Q: The target is an NAD-dependent epimerase/dehydratase domain-containing protein: MKKTLFVFGFGYSARALAAELPGDFTVIGTSREAGPDVIQWPGGDISHALSQATHLLISAGPDGDGDPVLRQVRDEISALAPQLEWVGYLSTTGVYGDHQGGWVDEDTPLMPSTRRGKLRVQAEADWQALAAEAGLPLHIFRLAGIYGPGRGPFSKVRKGTARRIIKKDQVFSRIHVADIAQVLAASITQPNPGGIYNLCDDNAAPPEDVLAYAAELLGLPVPPAIDFETAEMTPMARSFYAESKRVRNDRIKDELGVKLRFPTYQDGLKALLKAEG

The starting minibinder is: MKYYFDEDSLRFDNGLYVDFKDKTFTVNGEEMTLSEFLDYLKDQFSDFSDEFGLDDYLSELADLFYDIANSDFEDLYEDVEEFVELIEEFLA

In silico complex, binder last:
């Protein structure tokens, strides 16, 4: 029996999922740019490929005009609801807002403090409304900071441009992309419509500790410590420090049976370095 | 950041040049495609977690870029202002 996963935004996490799926899955994805393994979208014709979907992954994020997928193909997705076995929406733990380093779980009220977080809360609500209206088997996955091959602290540490910006009580939750793929694959195998899942590892940590460990692994000097209050930073860099929270991941373990491959950033960074040679 | 918008291009005072007709970016004298420019921006933040939706900002930047590049410029000043605001998030 053939299964088709259609992906809006065939990027980093979605490609990791595609590599984990059983051989009976056909994966078709979109990208804004034309390419040999994607359908260009917006702009290209996705009608035929989308009509074949049994599984749908939304990896495209919202913008100031809302969710780009719902804006353009809401009615088509609604019409597909009877054949869809699984719909996944990739969201962010930014929807919780700042908790001053405190703990959040999937039942925590959504109180975003950033534009990105506010847009994601609205996008989650819009997808949930469509799911209620059309009967979509929607699952929401709130990803913590993503790292993995090609995404992590090693580049700046090797270049000598990394800085350990110290802000009191600042922590980040993070997740290795392979564990994102594991969780999504587990959910596809064990659908739970209406499910909401935090995706993070077991060890929320200060960003300066992650950088220091990366330098230790590379045998390079630990990056200089700079006080947050005096650091020169672009608005984007400063925005990473707008929120501090520790994200619980019990639900993926209890409901999906996930055992993280990289439960800590130390495990994940060691594996990244080994894979690079 | 100060910028100058000509019908087909943006020039920033930090040296960034965006050519909407040829669909190129010039950074420090080096010409890039949109994909290469997005990678360049992402690399500036490679030591940060992606929790705050860096990819969402890059996706929005790409959308605005294509909207500006593929449209009649007469109605585009709001899109250009929004594009500049996003550039400033990364480079200001």
């Amino acid at each position: 029996m053939k299964k088709t996963l259609f992906v809006f935004g065939f990027g980093y996490s979605a490609r990791a999922l595609a590599a984990e799926l059983p051989g009976d899955f056909t994966v078709i994805g979109t990208s804004r740019e034309a390419g040999p393994d994607v359908i260009q979208w917006p702009g290209g014709d996705i009608s035929h490929a989308l009509s074949q979907a049994t599984h749908l992954l939304i990896s495209a994020g919202p913008d100031g005009d809302g969710d780009p997928v719902l804006r353009q193909v809401r009615d088509e997705i609604s019409a597909l609801a009877p054949q869809l076995e699984w719909v996944g929406y990739l969201s962010t733990t930014g929807v919780y807002g700042d908790h001053q380093g405190g703990w959040v779980d999937e039942d925590t009220p959504l109180m975003p403090s950033t534009r990105r977080g506010k847009l994601r809360v609205q996008a989650e609500a819009d997808w949930q409304a469509l799911a209620a209206e059309a009967g979509l088997p929607l699952h929401i996955f709130r990803l913590a900071g993503i790292y993995g091959p090609g995404r992590g602290p090693f580049s700046k540490v090797r270049k000598g441009t990394a800085r350990r910006i110290i802000k009191k009580d600042q922590v980040f939750s993070r997740i290795h992309v392979a564990d994102i793929a594991q969780v999504l694959a587990a959910s596809i195998t064990q659908p739970n419509p209406g499910g909401i899942y935090n995706l993070c590892d077991d060890n929320a940590a200060p960003p300066e500790d992650v950088l220091a460990y990366a330098a230790e692994l590379l045998g390079l000097p630990v990056p200089p410590a700079i006080d947050f209050e005096t650091a020169e930073m672009t608005p984007m860099a400063r925005s990473f420090y707008a929120e501090s929270k520790r994200v619980r991941n019990d639900r993926i373990k209890d409901e999906l049976g996930v055992k993280l491959r990289f439960p800590t950033y130390q495990d994940g960074l060691k594996a990244l370095l080994k894979a690079e040679g | 950041m100060k910028y100058y918008f000509d019908e087909d291009s943006l020039r920033f005072d930090n040296g960034l040049y965006v050519d909407f007709k040829d669909k190129t970016f010039t950074v420090n004298g080096e010409e890039m495609t949109l994909s290469e420019f997005l990678d360049y921006l992402k690399d500036q933040f490679s030591d940060f977690s992606d929790e705050f939706g860096l990819d969402d900002y890059l996706s929005e930047l790409a959308d605005l870029f294509y909207d500006i590049a593929n449209s009649d410029f007469e109605d585009l000043y709001e899109d250009v202002e929004e594009f500049v605001e996003l550039i400033e998030e990364f480079l200001a």

A: Every structure and outcome here comes from comparing computed models, not from measurement.

Q: The first round is S46A+F48Y+L54I+F90Y. The binder's S46 grazes target K156, F48 lies against target A237, F240 and Y241, and L54 and F90 touch target M236. What happens?

A: It ranks worse, so the starting design remains the reference. The binder shifts: Y48 loses target F240, I54 moves onto it, and hydrogen bonds to target S155 and K156 disappear. Those losses may matter, but no single edit can be blamed.

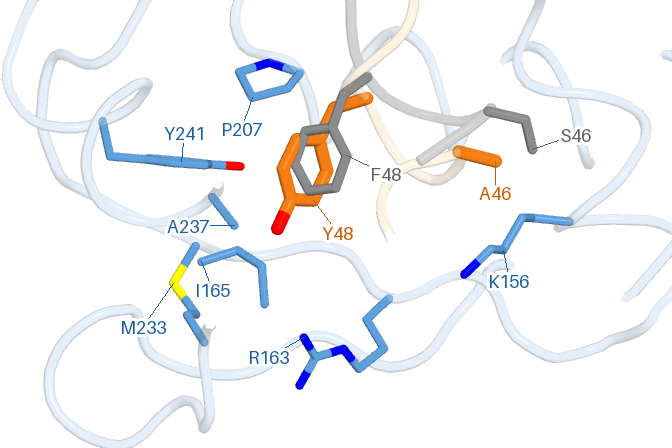
Binder edits F48Y and S46A near target K156, A237 and Y241, with old side chains gray, new ones orange and target residues blue. The close-ups each come from a single predicted structure, whose polar contacts are dashed; some don't hold up in repeat predictions, and the text doesn't count them.

Q: What about F45L+F52E+G53L+Y66F? Binder F45 touches target M236 and A237, F52 meets target R116, F240 and E243, G53 skims target R116, and Y66 skims target R32 and E33.

A: Predicted affinity is much higher, and this becomes the reference. The binder resettles, with E52 hydrogen-bonding to target T92, T93 and G94 and forming a salt bridge with target K245. L53 covers target T114 and R116, and binder S46 now bonds to target R163. A carboxylate plausibly suits this polar pocket better than a phenyl ring, though all four edits share the credit.

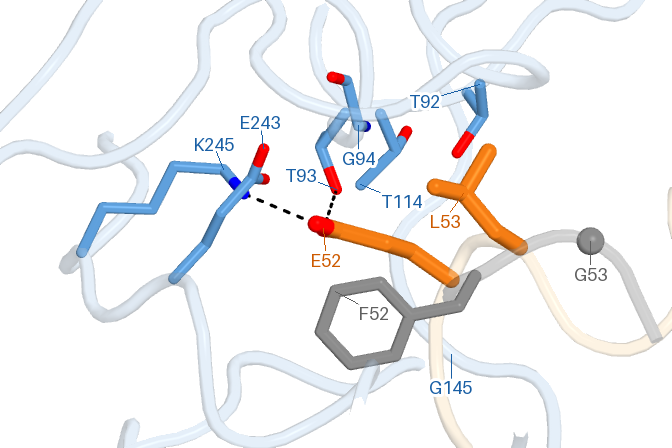
Binder edits F52E and G53L beside target T92, T93, G94, T114 and K245.

Q: S46E+E52D changes both the serine bonded to target R163 and that pocket glutamate. How does it fare?

A: It is far less likely to bind, by the model. D52 keeps the hydrogen bonds to target T92, T93 and G94 but loses K245, perhaps because it is one carbon shorter. E46 also gives up target R163, so either edit could be responsible.

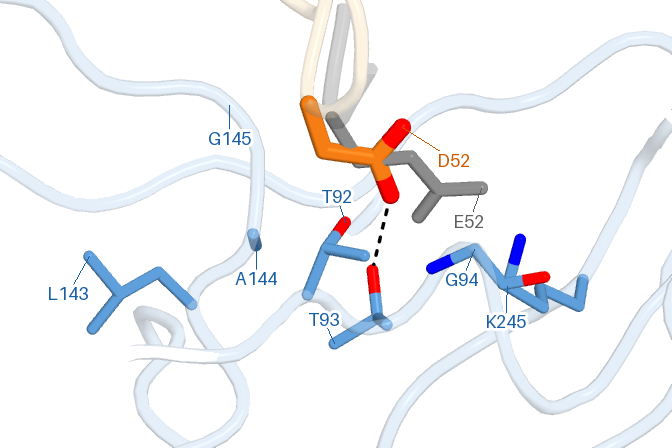
Binder edit E52D with target T92, T93, G94 and K245.

Q: And E52L+E89I? Besides the pocket glutamate, this replaces binder E89, which pairs with target R116 and bonds to the backbone of target M236.

A: Predicted binding is sharply reduced. The binder moves, and L52 sits against target L90, S91, T92 and R120 without the old polar bonds. I89 keeps the backbone bond but loses target R116. Trading two salt bridges for hydrophobic contacts is probably a poor exchange.

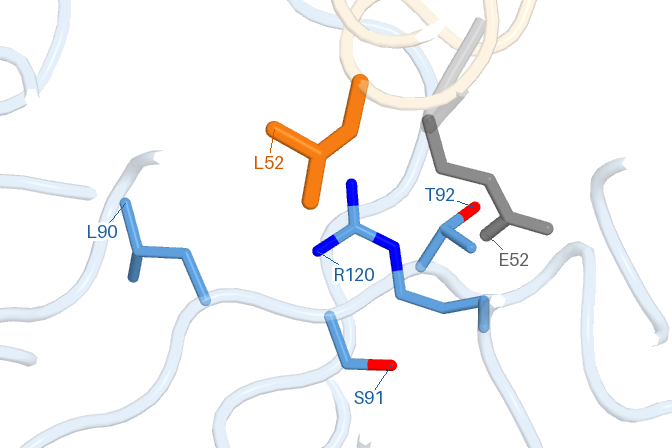
Binder edit E52L near target L90, S91, T92 and R120, with the old binder overlaid on the new pose.

Q: In D47P+E89K, binder D47 starts out hydrogen-bonded to target Y241, and E89 paired with target R116. What follows?

A: The pair is predicted to be very harmful. P47 rests against target P153 instead, and binder S46 loses target R163. Proline may constrain the loop awkwardly, while K89 puts a positive charge where a negative one complemented the target's arginine.

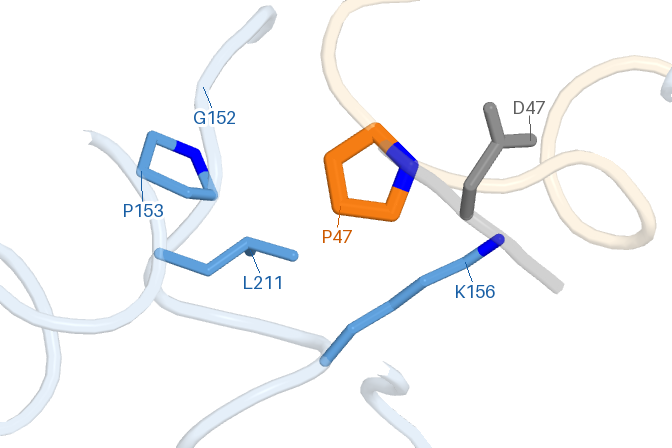
Binder edit D47P near target G152, P153, K156 and L211, with the old binder overlaid on the new pose.

Q: How about D55E+E88A? Binder D55 forms a salt bridge with target R151, and E88 only brushes target P235.

A: It ranks much worse. Both positions keep those contacts, so they explain little. Elsewhere, binder F48 gains new neighbors and S46 loses target R163, hinting that the loop is disturbed.

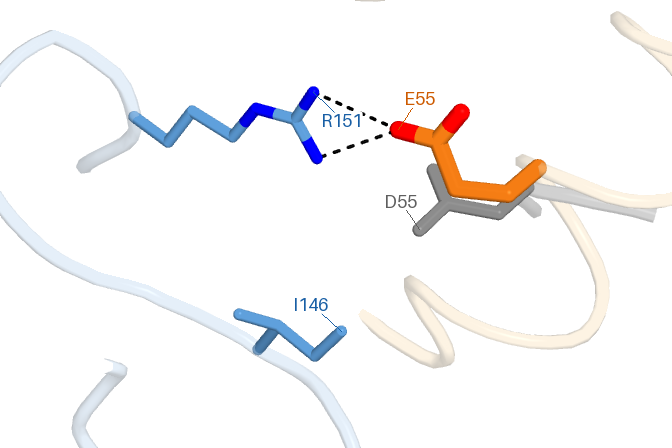
Binder edit D55E beside target I146 and R151.

Q: Next is K42N+F48V+E52N+A62Y. Binder K42 bonds through its backbone to target K156, F48 touches target G152, P153, V210 and L211, E52 occupies the pocket, and A62 grazes target R32.

A: Predicted affinity is far lower. With the binder repositioned, Y62 gains a hydrogen bond to target E33, but N42 loses target K156 and V48 touches only target Y241. Neutral N52 bonds to target S91 and loses K245. The disrupted pocket interactions are one likely cause among several.

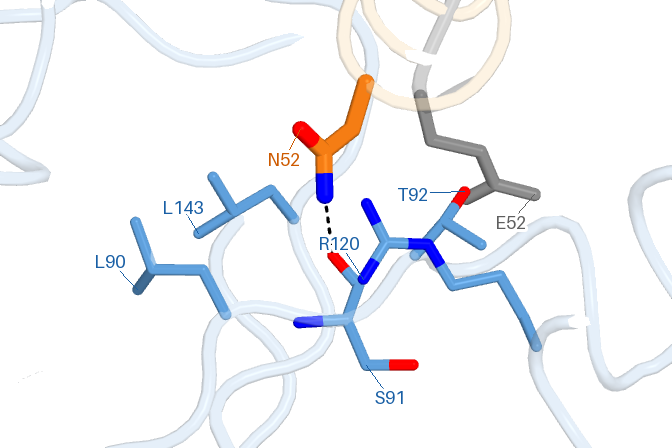
Binder edit E52N near target S91, T92 and L143, with the old binder overlaid on the new pose.

Q: What does E51H do alone? Binder E51 lies against target F172 and F240.

A: Predicted binding is improved, making this the reference. H51 touches the same two rings, and binder F48 gains target F240, Y241 and a backbone bond to K156. A largely neutral ring probably suits these aromatic neighbors better than a carboxylate does.

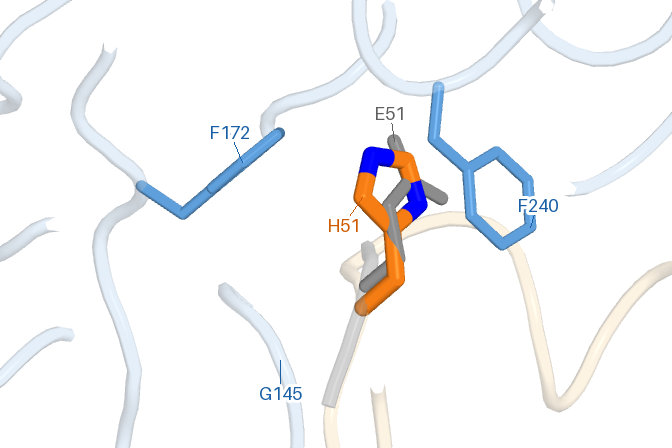
Binder edit E51H with target G145, F172 and F240.

Q: Then E52T+Y57E? Binder E52 still holds target T92, T93 and K245, while Y57 lies across target R116, M236 and F240.

A: The model finds it much less likely to bind. T52 makes only a hydrogen bond to the backbone of target A144, and E57 loses target F240. Lost polar anchoring and lost aromatic contact may both contribute.

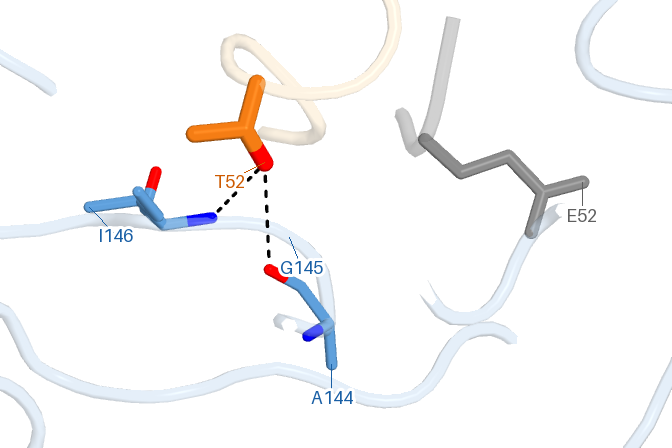
Binder edit E52T near target A144, G145 and I146, with the old binder overlaid on the new pose.

Q: Consider F48G+S49G+E52S+A92G. Binder F48 nestles among target F172, P207, F240 and Y241, S49 touches target G152, E52 is in its pocket, and A92 skims target T234 and P235.

A: Predicted binding drops steeply. G48 and G49 make almost no contact, and glycines may loosen the loop. S52 hydrogen-bonds to target T92, T93 and G94 but, like D52, lacks the K245 salt bridge, suggesting those hydrogen bonds may not be enough.

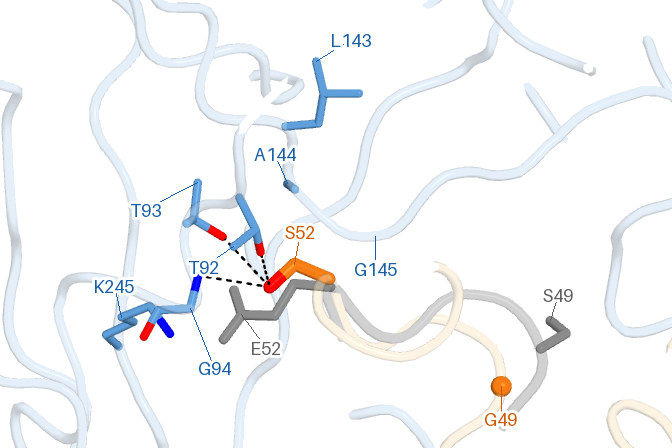
Binder edits E52S and S49G near target T92, T93, G94, A144 and K245.

Q: What comes of D47W+E60W? Binder D47 touches target I165 and bonds to Y241, and E60 forms salt bridges with target R115 and R116.

A: Predicted affinity is lower. W47 reaches target P207, F240 and Y241, possibly competing with binder F48, which loses its backbone bond to target K156. W60 still touches both arginines but cannot balance their charge.

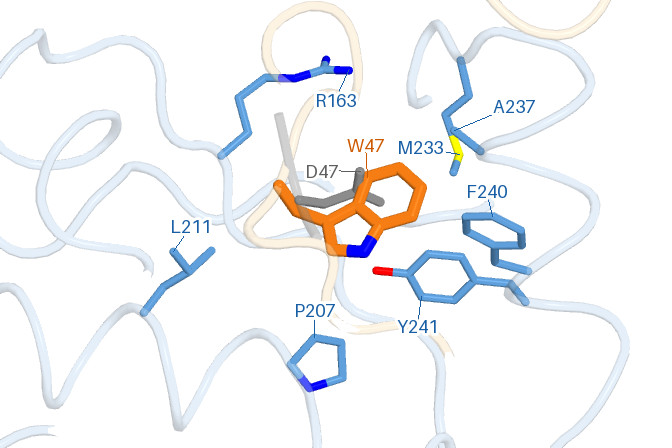
Binder edit D47W among target P207, F240 and Y241.

Q: And D47I+H51F, replacing that same aspartate and the histidine against target F172 and F240?

A: This ranks far worse. F51 keeps both aromatic neighbors, and I47 touches target I165, A237 and Y241. Binder F48, however, leaves target F172 and P207 and loses its bond to K156. The more hydrophobic pair may displace it, though the roles of the two edits cannot be separated.

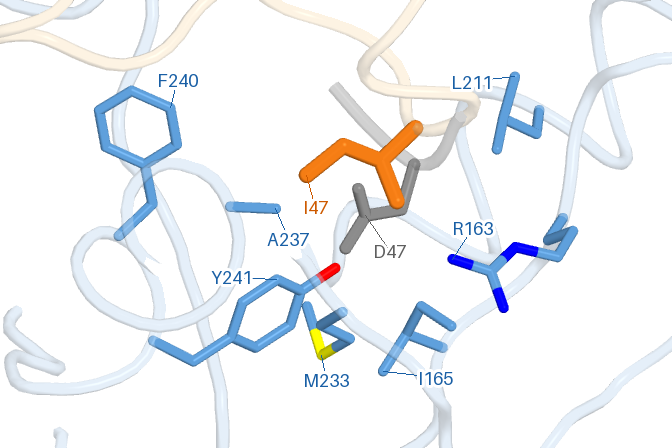
Binder edit D47I near target I165, A237 and Y241.

Q: K42R+D47G changes the aspartate again, plus the binder lysine that sits near target R151 and bonds through its backbone to target K156. What is the result?

A: The pair is predicted to be helpful and becomes the reference. R42 keeps the backbone bond and lies against target R151 despite their like charges. G47 makes only faint contact, while binder F48 keeps its partners. Arginine stacking or a less crowded loop could explain the gain.

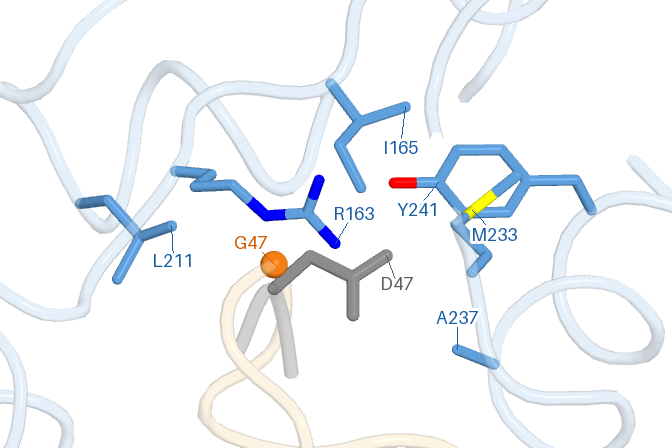
Binder edit D47G near target R163, I165, L211 and Y241.

Q: What about L45N+G47V+F48G+L53E? Binder L45 meets target K156 and A237, G47 touches little, F48 fills the patch around target F172, F240 and Y241, and L53 covers target T114 and R116.

A: Predicted binding is essentially unchanged, and the reference stays. V47 takes over target F172, F240 and Y241, apparently compensating for the missing ring. N45 hydrogen-bonds to target T234, and E53 to target T114 and G117, perhaps offsetting binder S46's lost backbone bond to target R163.

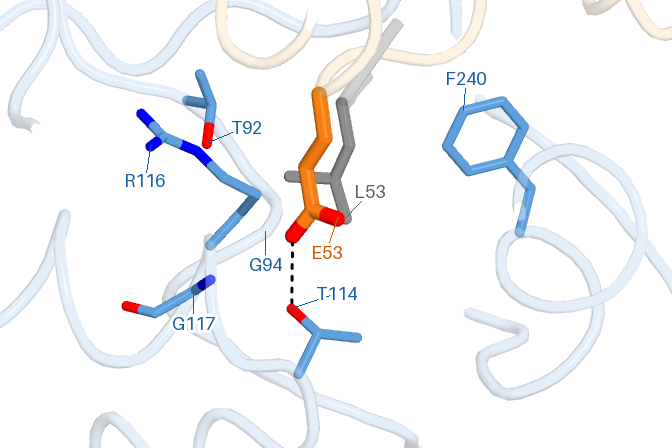
Binder edit L53E beside target T114, R116 and G117.

Q: Which design is best overall?

A: The one carrying K42R+F45L+D47G+E51H+F52E+G53L+Y66F. It ranks far better than the start, and its predicted interface is confident.

Its sequence is: MKYYFDEDSLRFDNGLYVDFKDKTFTVNGEEMTLSEFLDYLRDQLSGFSDHELLDDYLSELADLFFDIANSDFEDLYEDVEEFVELIEEFLA

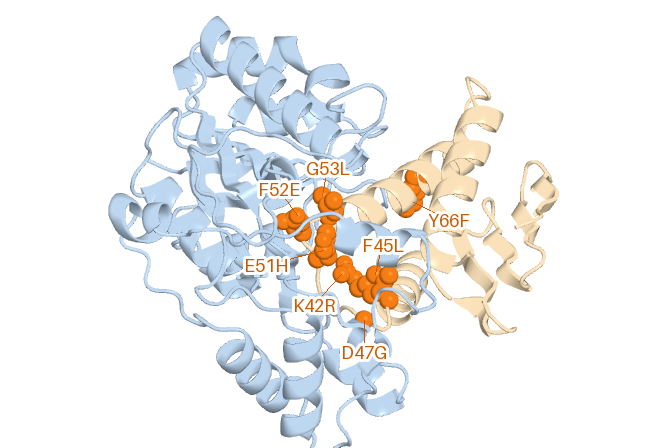
The whole final complex, with the target pale blue, the binder pale orange and side chains that differ from the start as orange spheres.

Q: What does this target want from a binder?

A: The predictions favor a well-fitted loop around binder positions 45 to 52. Glutamate at 52 reaches both target T92 to G94 and K245. Every design that replaces it ranks far worse, though always alongside other edits. Histidine at 51, against target F172 and F240, is the one gain traced to a single edit.

The target's F172, F240 and Y241 patch appears to want hydrophobic cover, from binder F48 beside a glycine, or from V47 when 48 is glycine. Binder Y57 and F90 cover target M236, and position 53 accommodates leucine or, with other edits, glutamate. Binder D50, D55, D56 and E60 complement target R174, R151, R120, R115 and R116.

The models argue against shortening or neutralizing E52, stripping acidic partners from the target's arginines, and putting proline or a bulky hydrophobic residue at 47 beside F48, although each of these is seen only in combination with other edits.